The target is a MarR family transcriptional regulator from Paracoccaceae.

Target sequence: MTRDAARAAPSDLSNGSNLPALDRDGHSVLDLDGYIPFLISAVGNKWSRSSSNLYLKEFGIGVTEWRMLAMLAIEPRITAYRMCQVIGLDKAAASRGLKAMEARGLVRSWQEDPQNHRKLIELTDEGWALHDRIIVVARRREALMLADLSRDEVATLAALLRRMHKRIPDLLAIDSEDF

Starting minibinder sequence: SNEKFTEEEAKEYLSYLEEKAKKGEKVEVTHEGKTYKLPAELVYGIARQNIKYLTKDELFEYIVDQLQ

Here is the predicted structure of the unmutated complex.
């Protein structure tokens, strides 16, 4: 990674700076090598794109549909709202993916109460069969991504990511208060 | 259209897509009046798994949604 004339700024933790910044011409700039949100996005975006191309080619579904199949395998008989909350899907994308998967017979949905618009979703036998084919590939791809990490490093990484995830509501409270 | 491919139409389209995919070429897909040039390998992968379950309009919408 190339950084031109930027230099590390003095650490200042008062009033809201928790990370060192670099200086460029009197501006504070990020050190992207250590900026965790950038690192997460870079790995996540490349993982998702490569997964989607592979799954589209081999199985005719994208990574969004794979994530939905995986979620339904873990927690059956859930609403689309619950699924979107857990895996962070855009509602429109989830709706289109569910429609295609239902047409293909991979999932089924039903309205449990005729007075309630809430639909429940579960995998069909064919949905389970597809899930079982994809998970083999998905686990092999994860093993390759983690190949240089020890078991202890992987466990620590997962724990740290879960701790960071729990802080998201605190971030949202700051944003809504300012706007 | 809201019609599904017939079995014969599906066989012809899939054969066309497979031939283009083997050559590493792109194919045109038209959806909502716009024409996209998309990798035949991916279009074939999507179509071969979905074509018998979707109408023509639904299939092309799904292809464009996945690849754009």
């Amino acid at each position: 990674m190339t950084r031109d004339a930027a230099r590390a700024a003095p650490s200042d933790l008062s009033n809201g700076s928790n990370l060192p910044a670099l200086d460029r011409d009197g501006h504070s700039v990020l050190d992207l090598d250590g900026y965790i949100p950038f690192l997460i996005s870079a790995v996540g975006n490349k993982w998702s794109r490569s997964s989607s191309n592979l799954y589209l080619k081999e199985f005719g579904i994208g990574v969004t549909e794979w994530r939905m199949l995986a979620m339904l395998a873990i927690e059956p008989r859930i609403t689309a709202y619950r699924m979107c909350q857990v895996i962070g899907l855009d509602k429109a994308a989830a709706s289109r993916g569910l429609k295609a998967m239902e047409a293909r017979g991979l999932v089924r949905s039903w309205q449990e109460d005729p007075q309630n618009h809430r639909k429940l979703i579960e995998l069909t036998d064919e949905g389970w069969a597809l899930h079982d084919r994809i998970i083999v590939v998905a686990r092999r791809r994860e093993a390759l991504m983690l190949a240089d990490l020890s078991r202890d490093e992987v466990a620590t990484l997962a724990a740290l990511l879960r701790r960071m995830h729990k802080r998201i509501p605190d971030l949202l409270a700051i944003d809504s208060e300012d706007f | 259209s809201n019609e599904k491919f017939t079995e014969e139409e599906a066989k012809e389209y899939l054969s066309y897509l497979e031939e283009k995919a083997k050559k590493g070429e792109k194919v045109e897909v038209t959806h909502e009046g716009k024409t996209y040039k998309l990798p035949a390998e991916l279009v074939y992968g999507i179509a071969r798994q979905n074509i018998k379950y979707l109408t023509k309009d639904e299939l092309f919408e799904y292809i464009v949604d996945q690849l754009q």

Every structure and every effect on binding described here is a computed prediction, not a laboratory measurement.

## Trial 1: L42I and Q49Y

If L42I and Q49Y were made in the binder's second helix, would it lose grip on the target?

Prediction: No, its modelled grip tightens, and this variant becomes the current lead. Ile42 keeps leucine's contact with target Asn53 but trades Lys57 for Leu56, a natural hydrophobic partner. Tyr49 gives up glutamine's hydrogen bond to target Arg104, still lies against Phe59, Gly60 and Arg104, and now meets target Glu58, hydrogen bonding to its backbone. Either change could supply the gain.

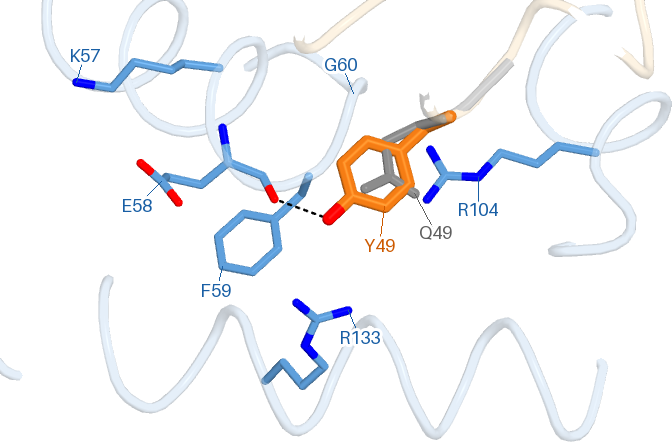
Q49Y, with the old side chain gray and the new one orange, beside target Lys57, Glu58, Phe59, Gly60, Arg104 and Arg133 in blue. Only one of the repeated predictions is pictured each time, with dashes for its possible hydrogen bonds; only those that persist from model to model count as bonds in the text.

## Trial 2: Y53G and L54A

Are Y53G, at the end of the second helix, and L54A, in the following loop, neutral for binding?

Prediction: No, together they are detrimental. Glycine has nothing to replace the ring resting on target Ala103 and Arg104, and alanine loses leucine's faint contact with Ala103. The salt bridge from binder Glu58 to target Lys99 also disappears, suggesting that the disturbance spreads.

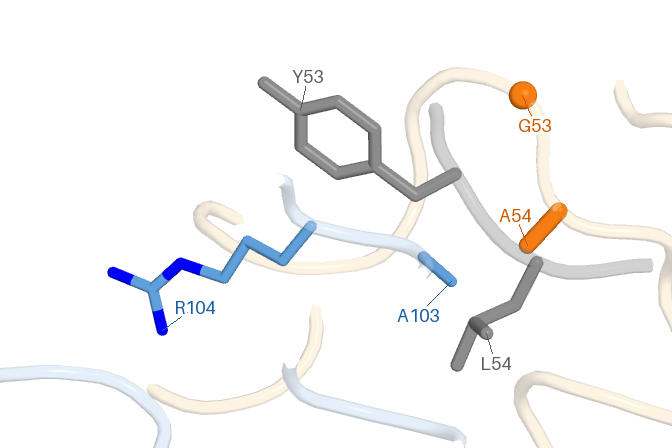
Y53G and L54A beside target Ala103 and Arg104.

## Trial 3: E41I and Q66L

Better, worse or a tie: which describes E41I in the second helix with Q66L in the third?

Prediction: Far worse. In the current lead, Glu41 lies against target Lys57, while Gln66 touches target Leu56 and hydrogen bonds to Glu65. Hydrocarbon side chains probably suit those charged partners poorly, but the variant cannot be placed reliably, so its contacts are unknown.

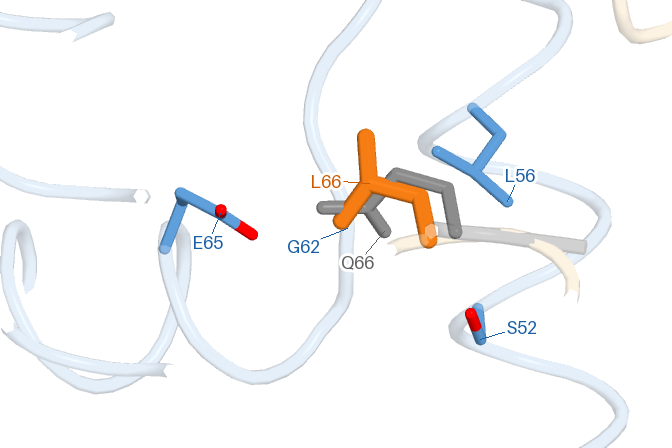
Q66L with target Ser52, Leu56, Gly62 and Glu65.

## Trial 4: I42E, I46T and Y53H

With I42E, I46T and Y53H along its second helix, does the design bind less well than the current lead?

Prediction: Yes, much less well, and no trustworthy arrangement of the complex emerges. Both binder isoleucines normally cover target Leu56, and Tyr53 covers target Ala103 and Arg104. Making this face more polar plausibly spoils its packing, though no single change can be blamed.

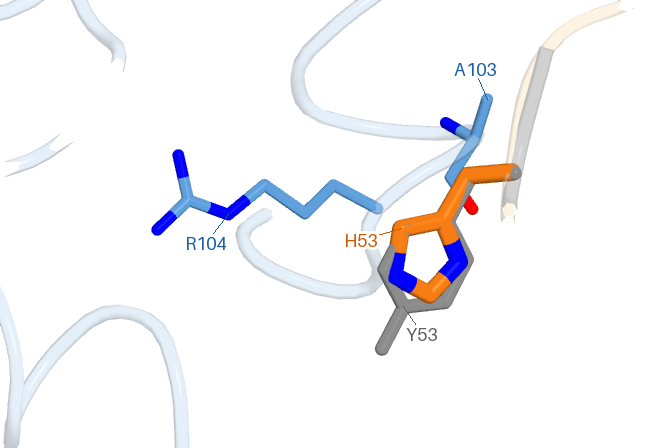
Y53H beside target Ala103 and Arg104.

## Trial 5: Y62F

Would you call Y62F, in the third helix, a gain or a loss for binding?

Prediction: Seemingly a gain, and it joins the current lead. Phe62 retains the ring's contacts with target Glu65 and Ala100 while shedding the hydrogen bond to Glu65. Binder Glu58 also gains packing against target Lys99. A hydroxyl must give up water to enter an interface, and this one's hydrogen bond may not repay that cost.

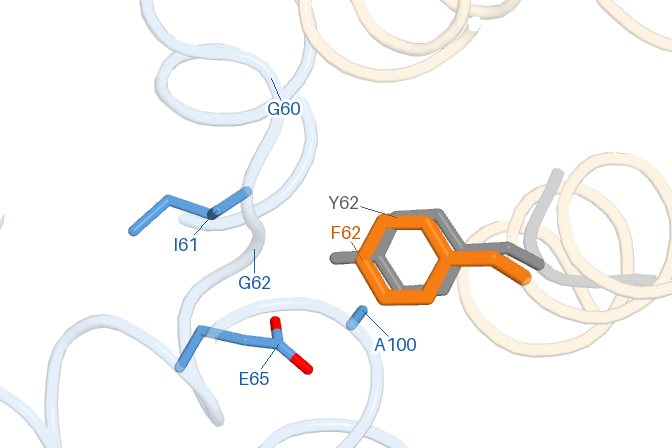
Y62F among target Gly60, Ile61, Gly62, Glu65 and Ala100.

## Trial 6: Y53F

Would the binder lose grip with Y53F, the same substitution at the end of the second helix?

Prediction: No, its computed grip stays about the same, and the current lead keeps Tyr53. Either ring rests on target Ala103 and Arg104, so the ring appears to do the work, with the hydroxyl mattering little.

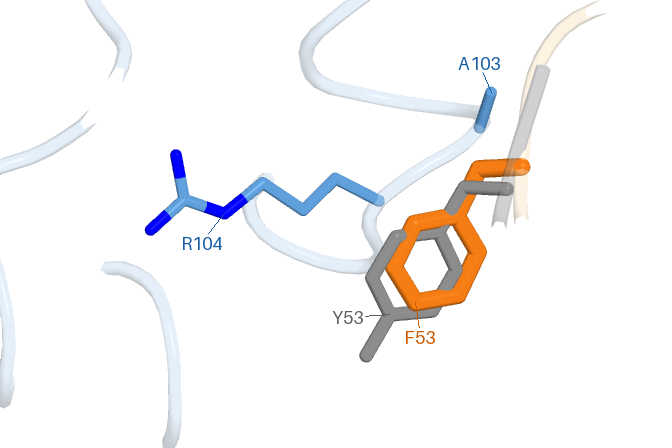
Y53F beside target Ala103 and Arg104.

## Trial 7: I42V, E58Y and F62I

Is it neutral for binding to combine I42V in the second helix with E58Y and F62I in the third?

Prediction: No, it is strongly detrimental, leaving the binder's placement uncertain. The changes shorten the side chain beside target Asn53 and Leu56, remove the charge paired with Lys99, and take away the ring against Glu65 and Ala100. Any of these could contribute.

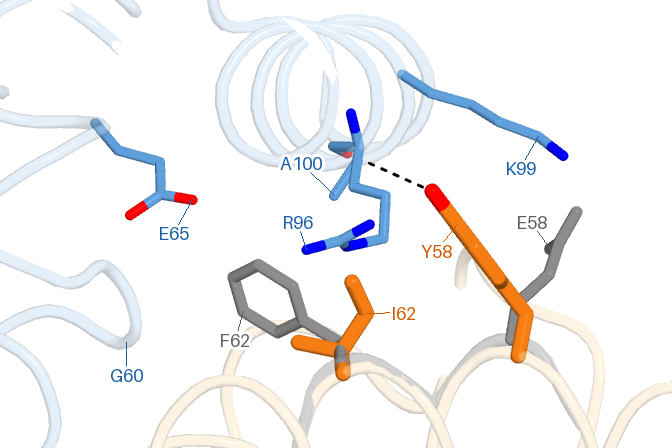
E58Y and F62I with target Gly60, Glu65, Arg96, Lys99 and Ala100.

## Trial 8: E61Y and F62Q

Which tag fits E61Y with F62Q, neighbours in the third helix: better, worse or tie?

Prediction: Worse, by a wide margin. Tyr61 lies against target Arg96 and hydrogen bonds to it, where glutamate hardly reached. Gln62, however, only grazes target Gly60 and Ala100, losing the ring's packing on Glu65 and Ala100. The new arginine contact apparently cannot make up for that.

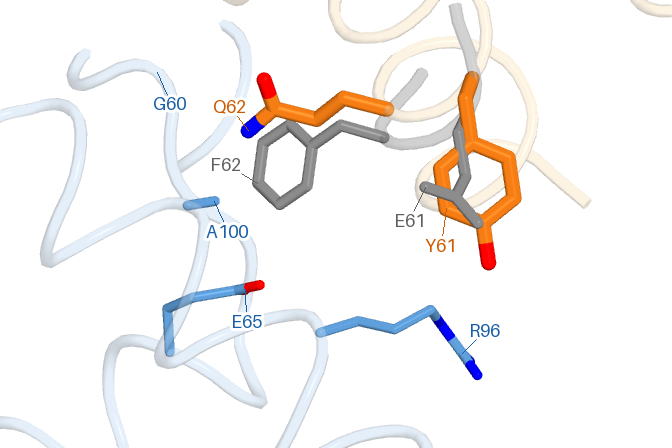
F62Q and E61Y with target Gly60, Glu65, Arg96 and Ala100.

## Trial 9: E41S, F62Y and Q66N

Does a variant with E41S in the second helix, plus F62Y and Q66N in the third, bind less well than the current lead?

Prediction: Yes, far less well. Ser41 still touches target Lys57 but cannot form glutamate's salt bridge. Asn66, a carbon shorter than glutamine, keeps target Leu56 and gains a backbone hydrogen bond to Arg49, but loses the bond to Glu65. Binder Tyr62 regains its own bond to Glu65, through the hydroxyl that trial 5 disfavors. All three may share the cost.

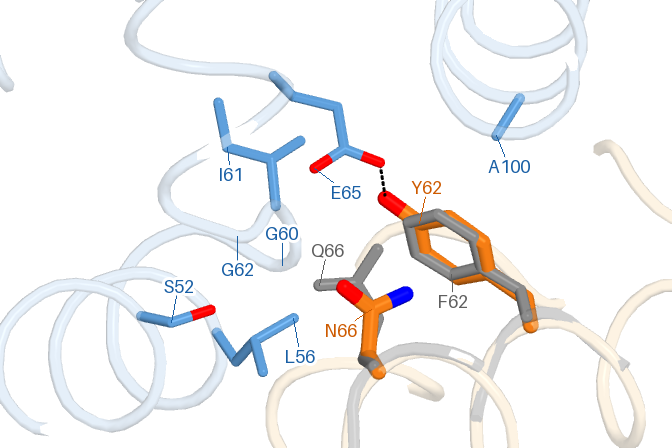
F62Y and Q66N with target Ser52, Leu56, Gly60, Ile61, Gly62, Glu65 and Ala100.

## Trial 10: Q66R

In your view, is Q66R, late in the third helix, a gain or a loss?

Prediction: Seemingly a loss. Arg66 stays against target Leu56 and replaces the hydrogen bond to Glu65 with a salt bridge, but also brings its positive charge close to target Arg96. Repulsion may outweigh the new pairing, since a charge feels all its neighbours.

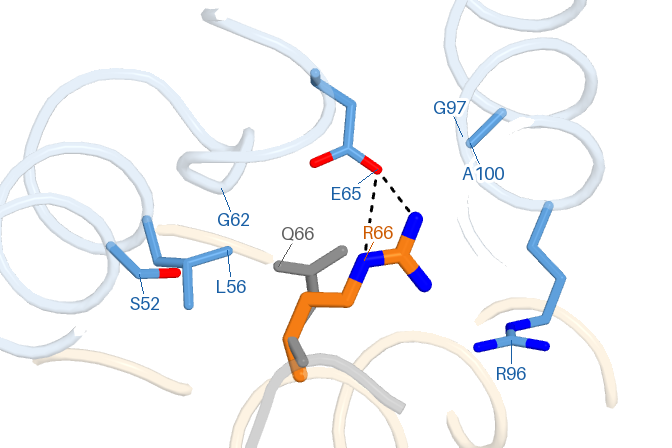
Q66R with target Ser52, Leu56, Gly62, Glu65, Arg96, Gly97 and Ala100.

## Trial 11: L54I

If L54I were made in the loop between the second and third helices, would the binder lose grip?

Prediction: Yes, its grip is expected to loosen. Leu54 brushes target Ala100 and Ala103, whereas Ile54 brushes only Ala103. Such faint contacts hardly explain the result; branching next to the backbone may suit this loop less well.

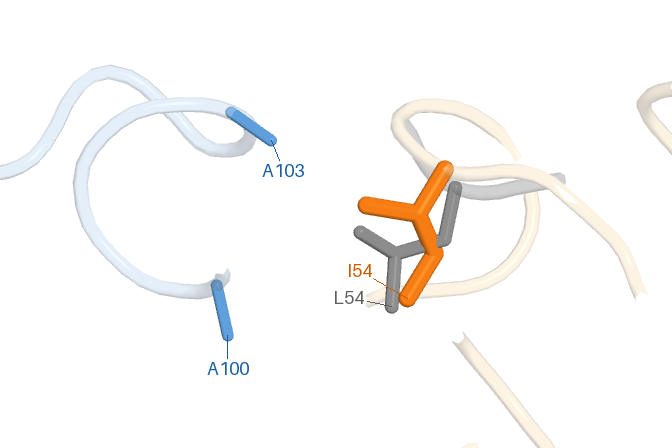
L54I beside target Ala100 and Ala103.

## Trial 12: Y49L

Is Y49L, in the second helix, a neutral change as far as binding goes?

Prediction: No, it is detrimental. Leu49 still meets target Phe59 and Gly60 and has a backbone hydrogen bond to Arg104. However, it loses tyrosine's packing on target Glu58 and Arg104, along with the bond to the Glu58 backbone. Both the ring's reach and its hydroxyl may matter here.

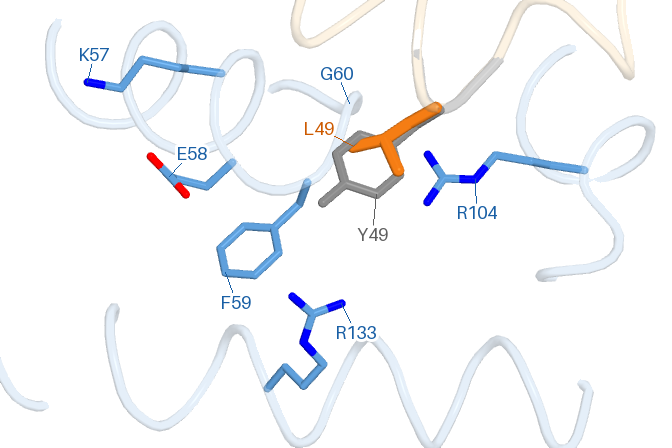
Y49L with target Lys57, Glu58, Phe59, Gly60, Arg104 and Arg133.

## Trial 13: N50Y, Y53D and L54D

How would you tag N50Y, Y53D and L54D, where the second helix runs into the loop: better, worse or tie?

Prediction: Much worse, with no dependable position on the target. In the current lead, Asn50 hydrogen bonds to the backbone of target Gly60, while Tyr53 and Leu54 face target alanines. A bulky ring may not fit in asparagine's place, and two aspartates probably suit that nonpolar patch poorly, even with target Arg104 nearby.

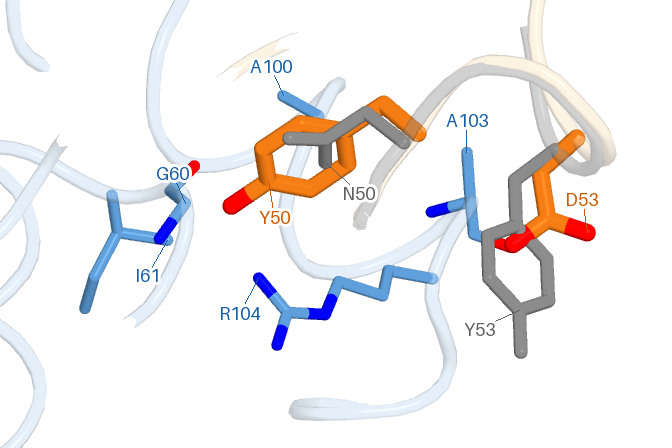
N50Y and Y53D, laid onto the earlier design's pose, with target Gly60, Ile61, Ala100, Ala103 and Arg104.

## Trial 14: I46V, E58D and D65N

With I46V in the second helix and E58D and D65N in the third, does the design bind less well than the current lead?

Prediction: No, it is computed to bind better, and all three changes are carried forward. The shorter Val46 still reaches target Leu56, and Asp58 keeps the salt bridge to target Lys99 without glutamate's packing. Asn65 stays against target Arg96, exchanging a salt bridge for a hydrogen bond. Elsewhere, binder Leu54 settles onto target Ala100, while binder Glu41 loses its salt bridge to Lys57. Shorter side chains may let the binder seat differently, but the credit cannot be divided.

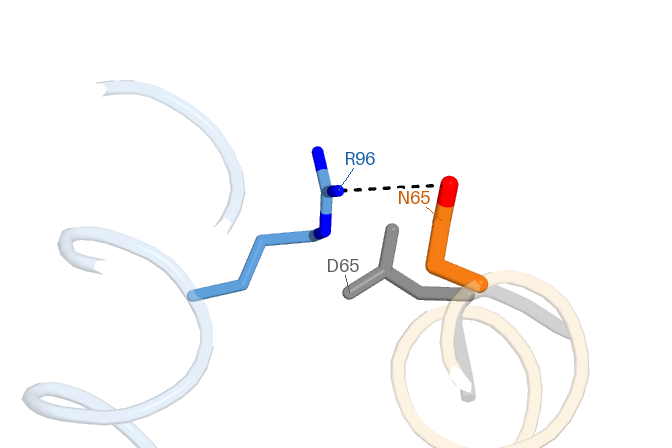
D65N beside target Arg96.

## Trial 15: E8Q, I42L and F62Y

Would you expect a gain or a loss from E8Q, I42L and F62Y, one in each helix?

Prediction: Seemingly a large loss. Binder position 8 has no lasting target contact either way. Leu42 keeps target Asn53 but leaves Leu56 for Lys57, Tyr62 again hydrogen bonds to target Glu65, and binder Asn65 loses its bond to target Arg96. The two reversions are the likelier causes, although neither is isolated here.

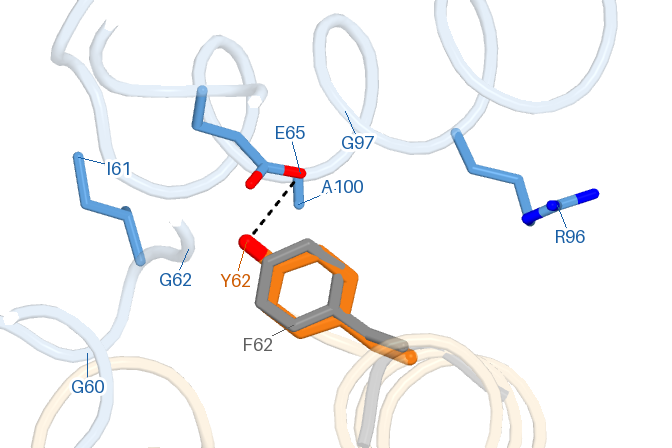
F62Y with target Gly60, Ile61, Gly62, Glu65, Arg96, Gly97 and Ala100.

## Trial 16: F62L

Would F62L alone, in the third helix, cost the binder any grip?

Prediction: Yes, its modelled grip loosens greatly. Leu62 keeps target Ala100 but no longer reaches Glu65, and the hydrogen bond from binder Asn65 to target Arg96 goes too. Being hydrophobic is apparently not enough: the site seems to need a broad, flat ring.

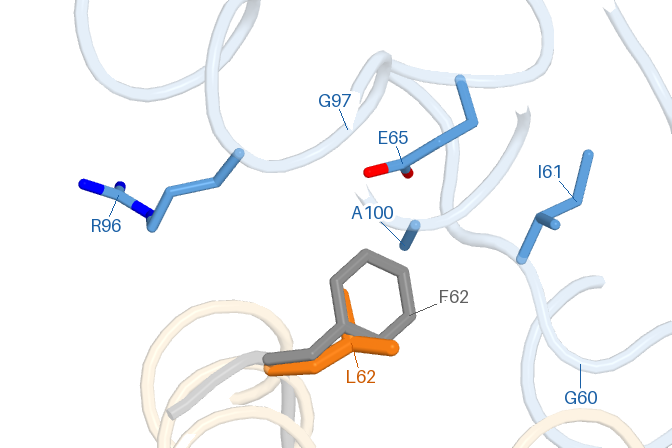
F62L with target Gly60, Ile61, Glu65, Arg96, Gly97 and Ala100.

## Trial 17: E41Q and D58A

Is removing two negative charges, through E41Q in the second helix and D58A in the third, neutral for binding?

Prediction: No, it is detrimental. Gln41 touches target Lys57 as glutamate does, but Ala58 forfeits the salt bridge to target Lys99. Binder Leu54 also loses its packing on target Ala100, and binder Asn65 its hydrogen bond to Arg96. The contacts point toward D58A without clearing E41Q.

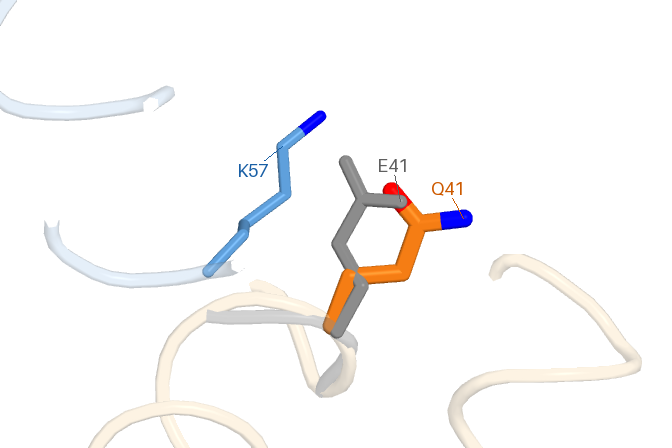
E41Q beside target Lys57.

## Trial 18: G45P

Is G45P, within the second helix, better, worse or a tie?

Prediction: Far worse. Gly45 skims target Leu56, Lys57 and Gly60, whereas Pro45 presses on Lys57, and binder Glu41 regains its salt bridge to that lysine. These contacts do not explain the loss. Proline lacks the backbone amide hydrogen that helical bonding uses, so it may distort the helix.

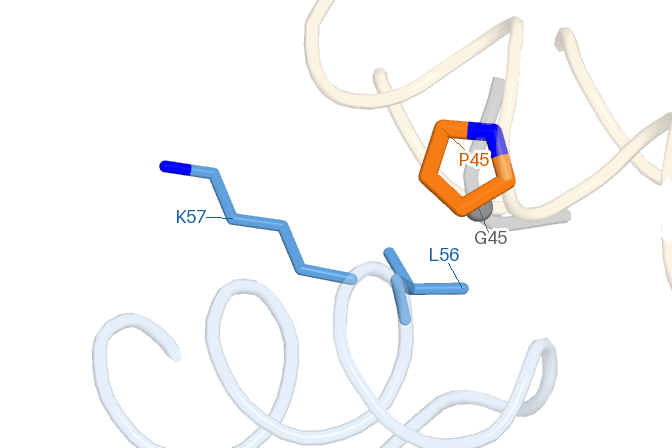
G45P beside target Leu56 and Lys57.

## The resulting design

The best design overall comes from trial 14 and carries L42I, I46V, Q49Y, E58D, Y62F and D65N. It is predicted to bind far better than the starting design, with a confidently modelled interface.

Final sequence: SNEKFTEEEAKEYLSYLEEKAKKGEKVEVTHEGKTYKLPAEIVYGVARYNIKYLTKDDLFEFIVNQLQ

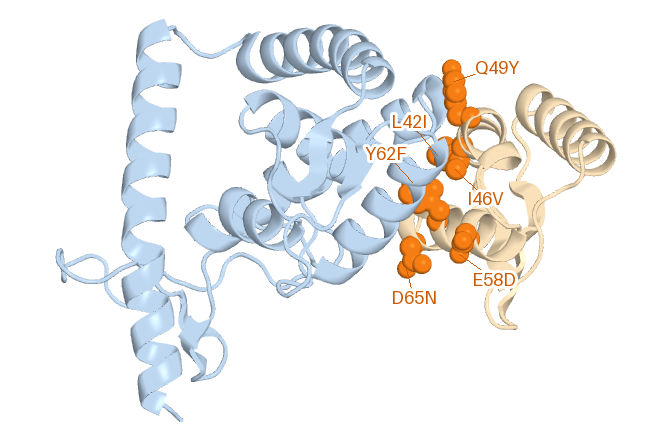
The whole final complex, with the target pale blue, the binder pale orange and side chains that differ from the start as orange spheres.

## What this target wants

The predictions favor aromatic rings at three binder positions. Position 62 prefers phenylalanine to tyrosine or leucine against target Glu65 and Ala100. Position 49 prefers tyrosine to leucine, spanning target Glu58 to Gly60 and Arg104. Position 53 accepts tyrosine or phenylalanine over target Ala103 and Arg104.

Around these rings, the favored binder covers target Leu56 with hydrophobic Ile42 and Val46, and offers an acid at 58 to target Lys99, Asn50 to the target Gly60 backbone, Asn65 to target Arg96 and Glu41 to target Lys57. These preferences rest on combined changes and are less certain. Single changes support leucine over isoleucine at binder position 54, and neutral glutamine over arginine at 66.

The predictions argue against making the second helix's hydrophobic face polar, putting proline at binder position 45, stripping away the rings, or bringing positive charge near target Arg96. They favor a well-fitting side chain even when an alternative offers an extra hydrogen bond or salt bridge.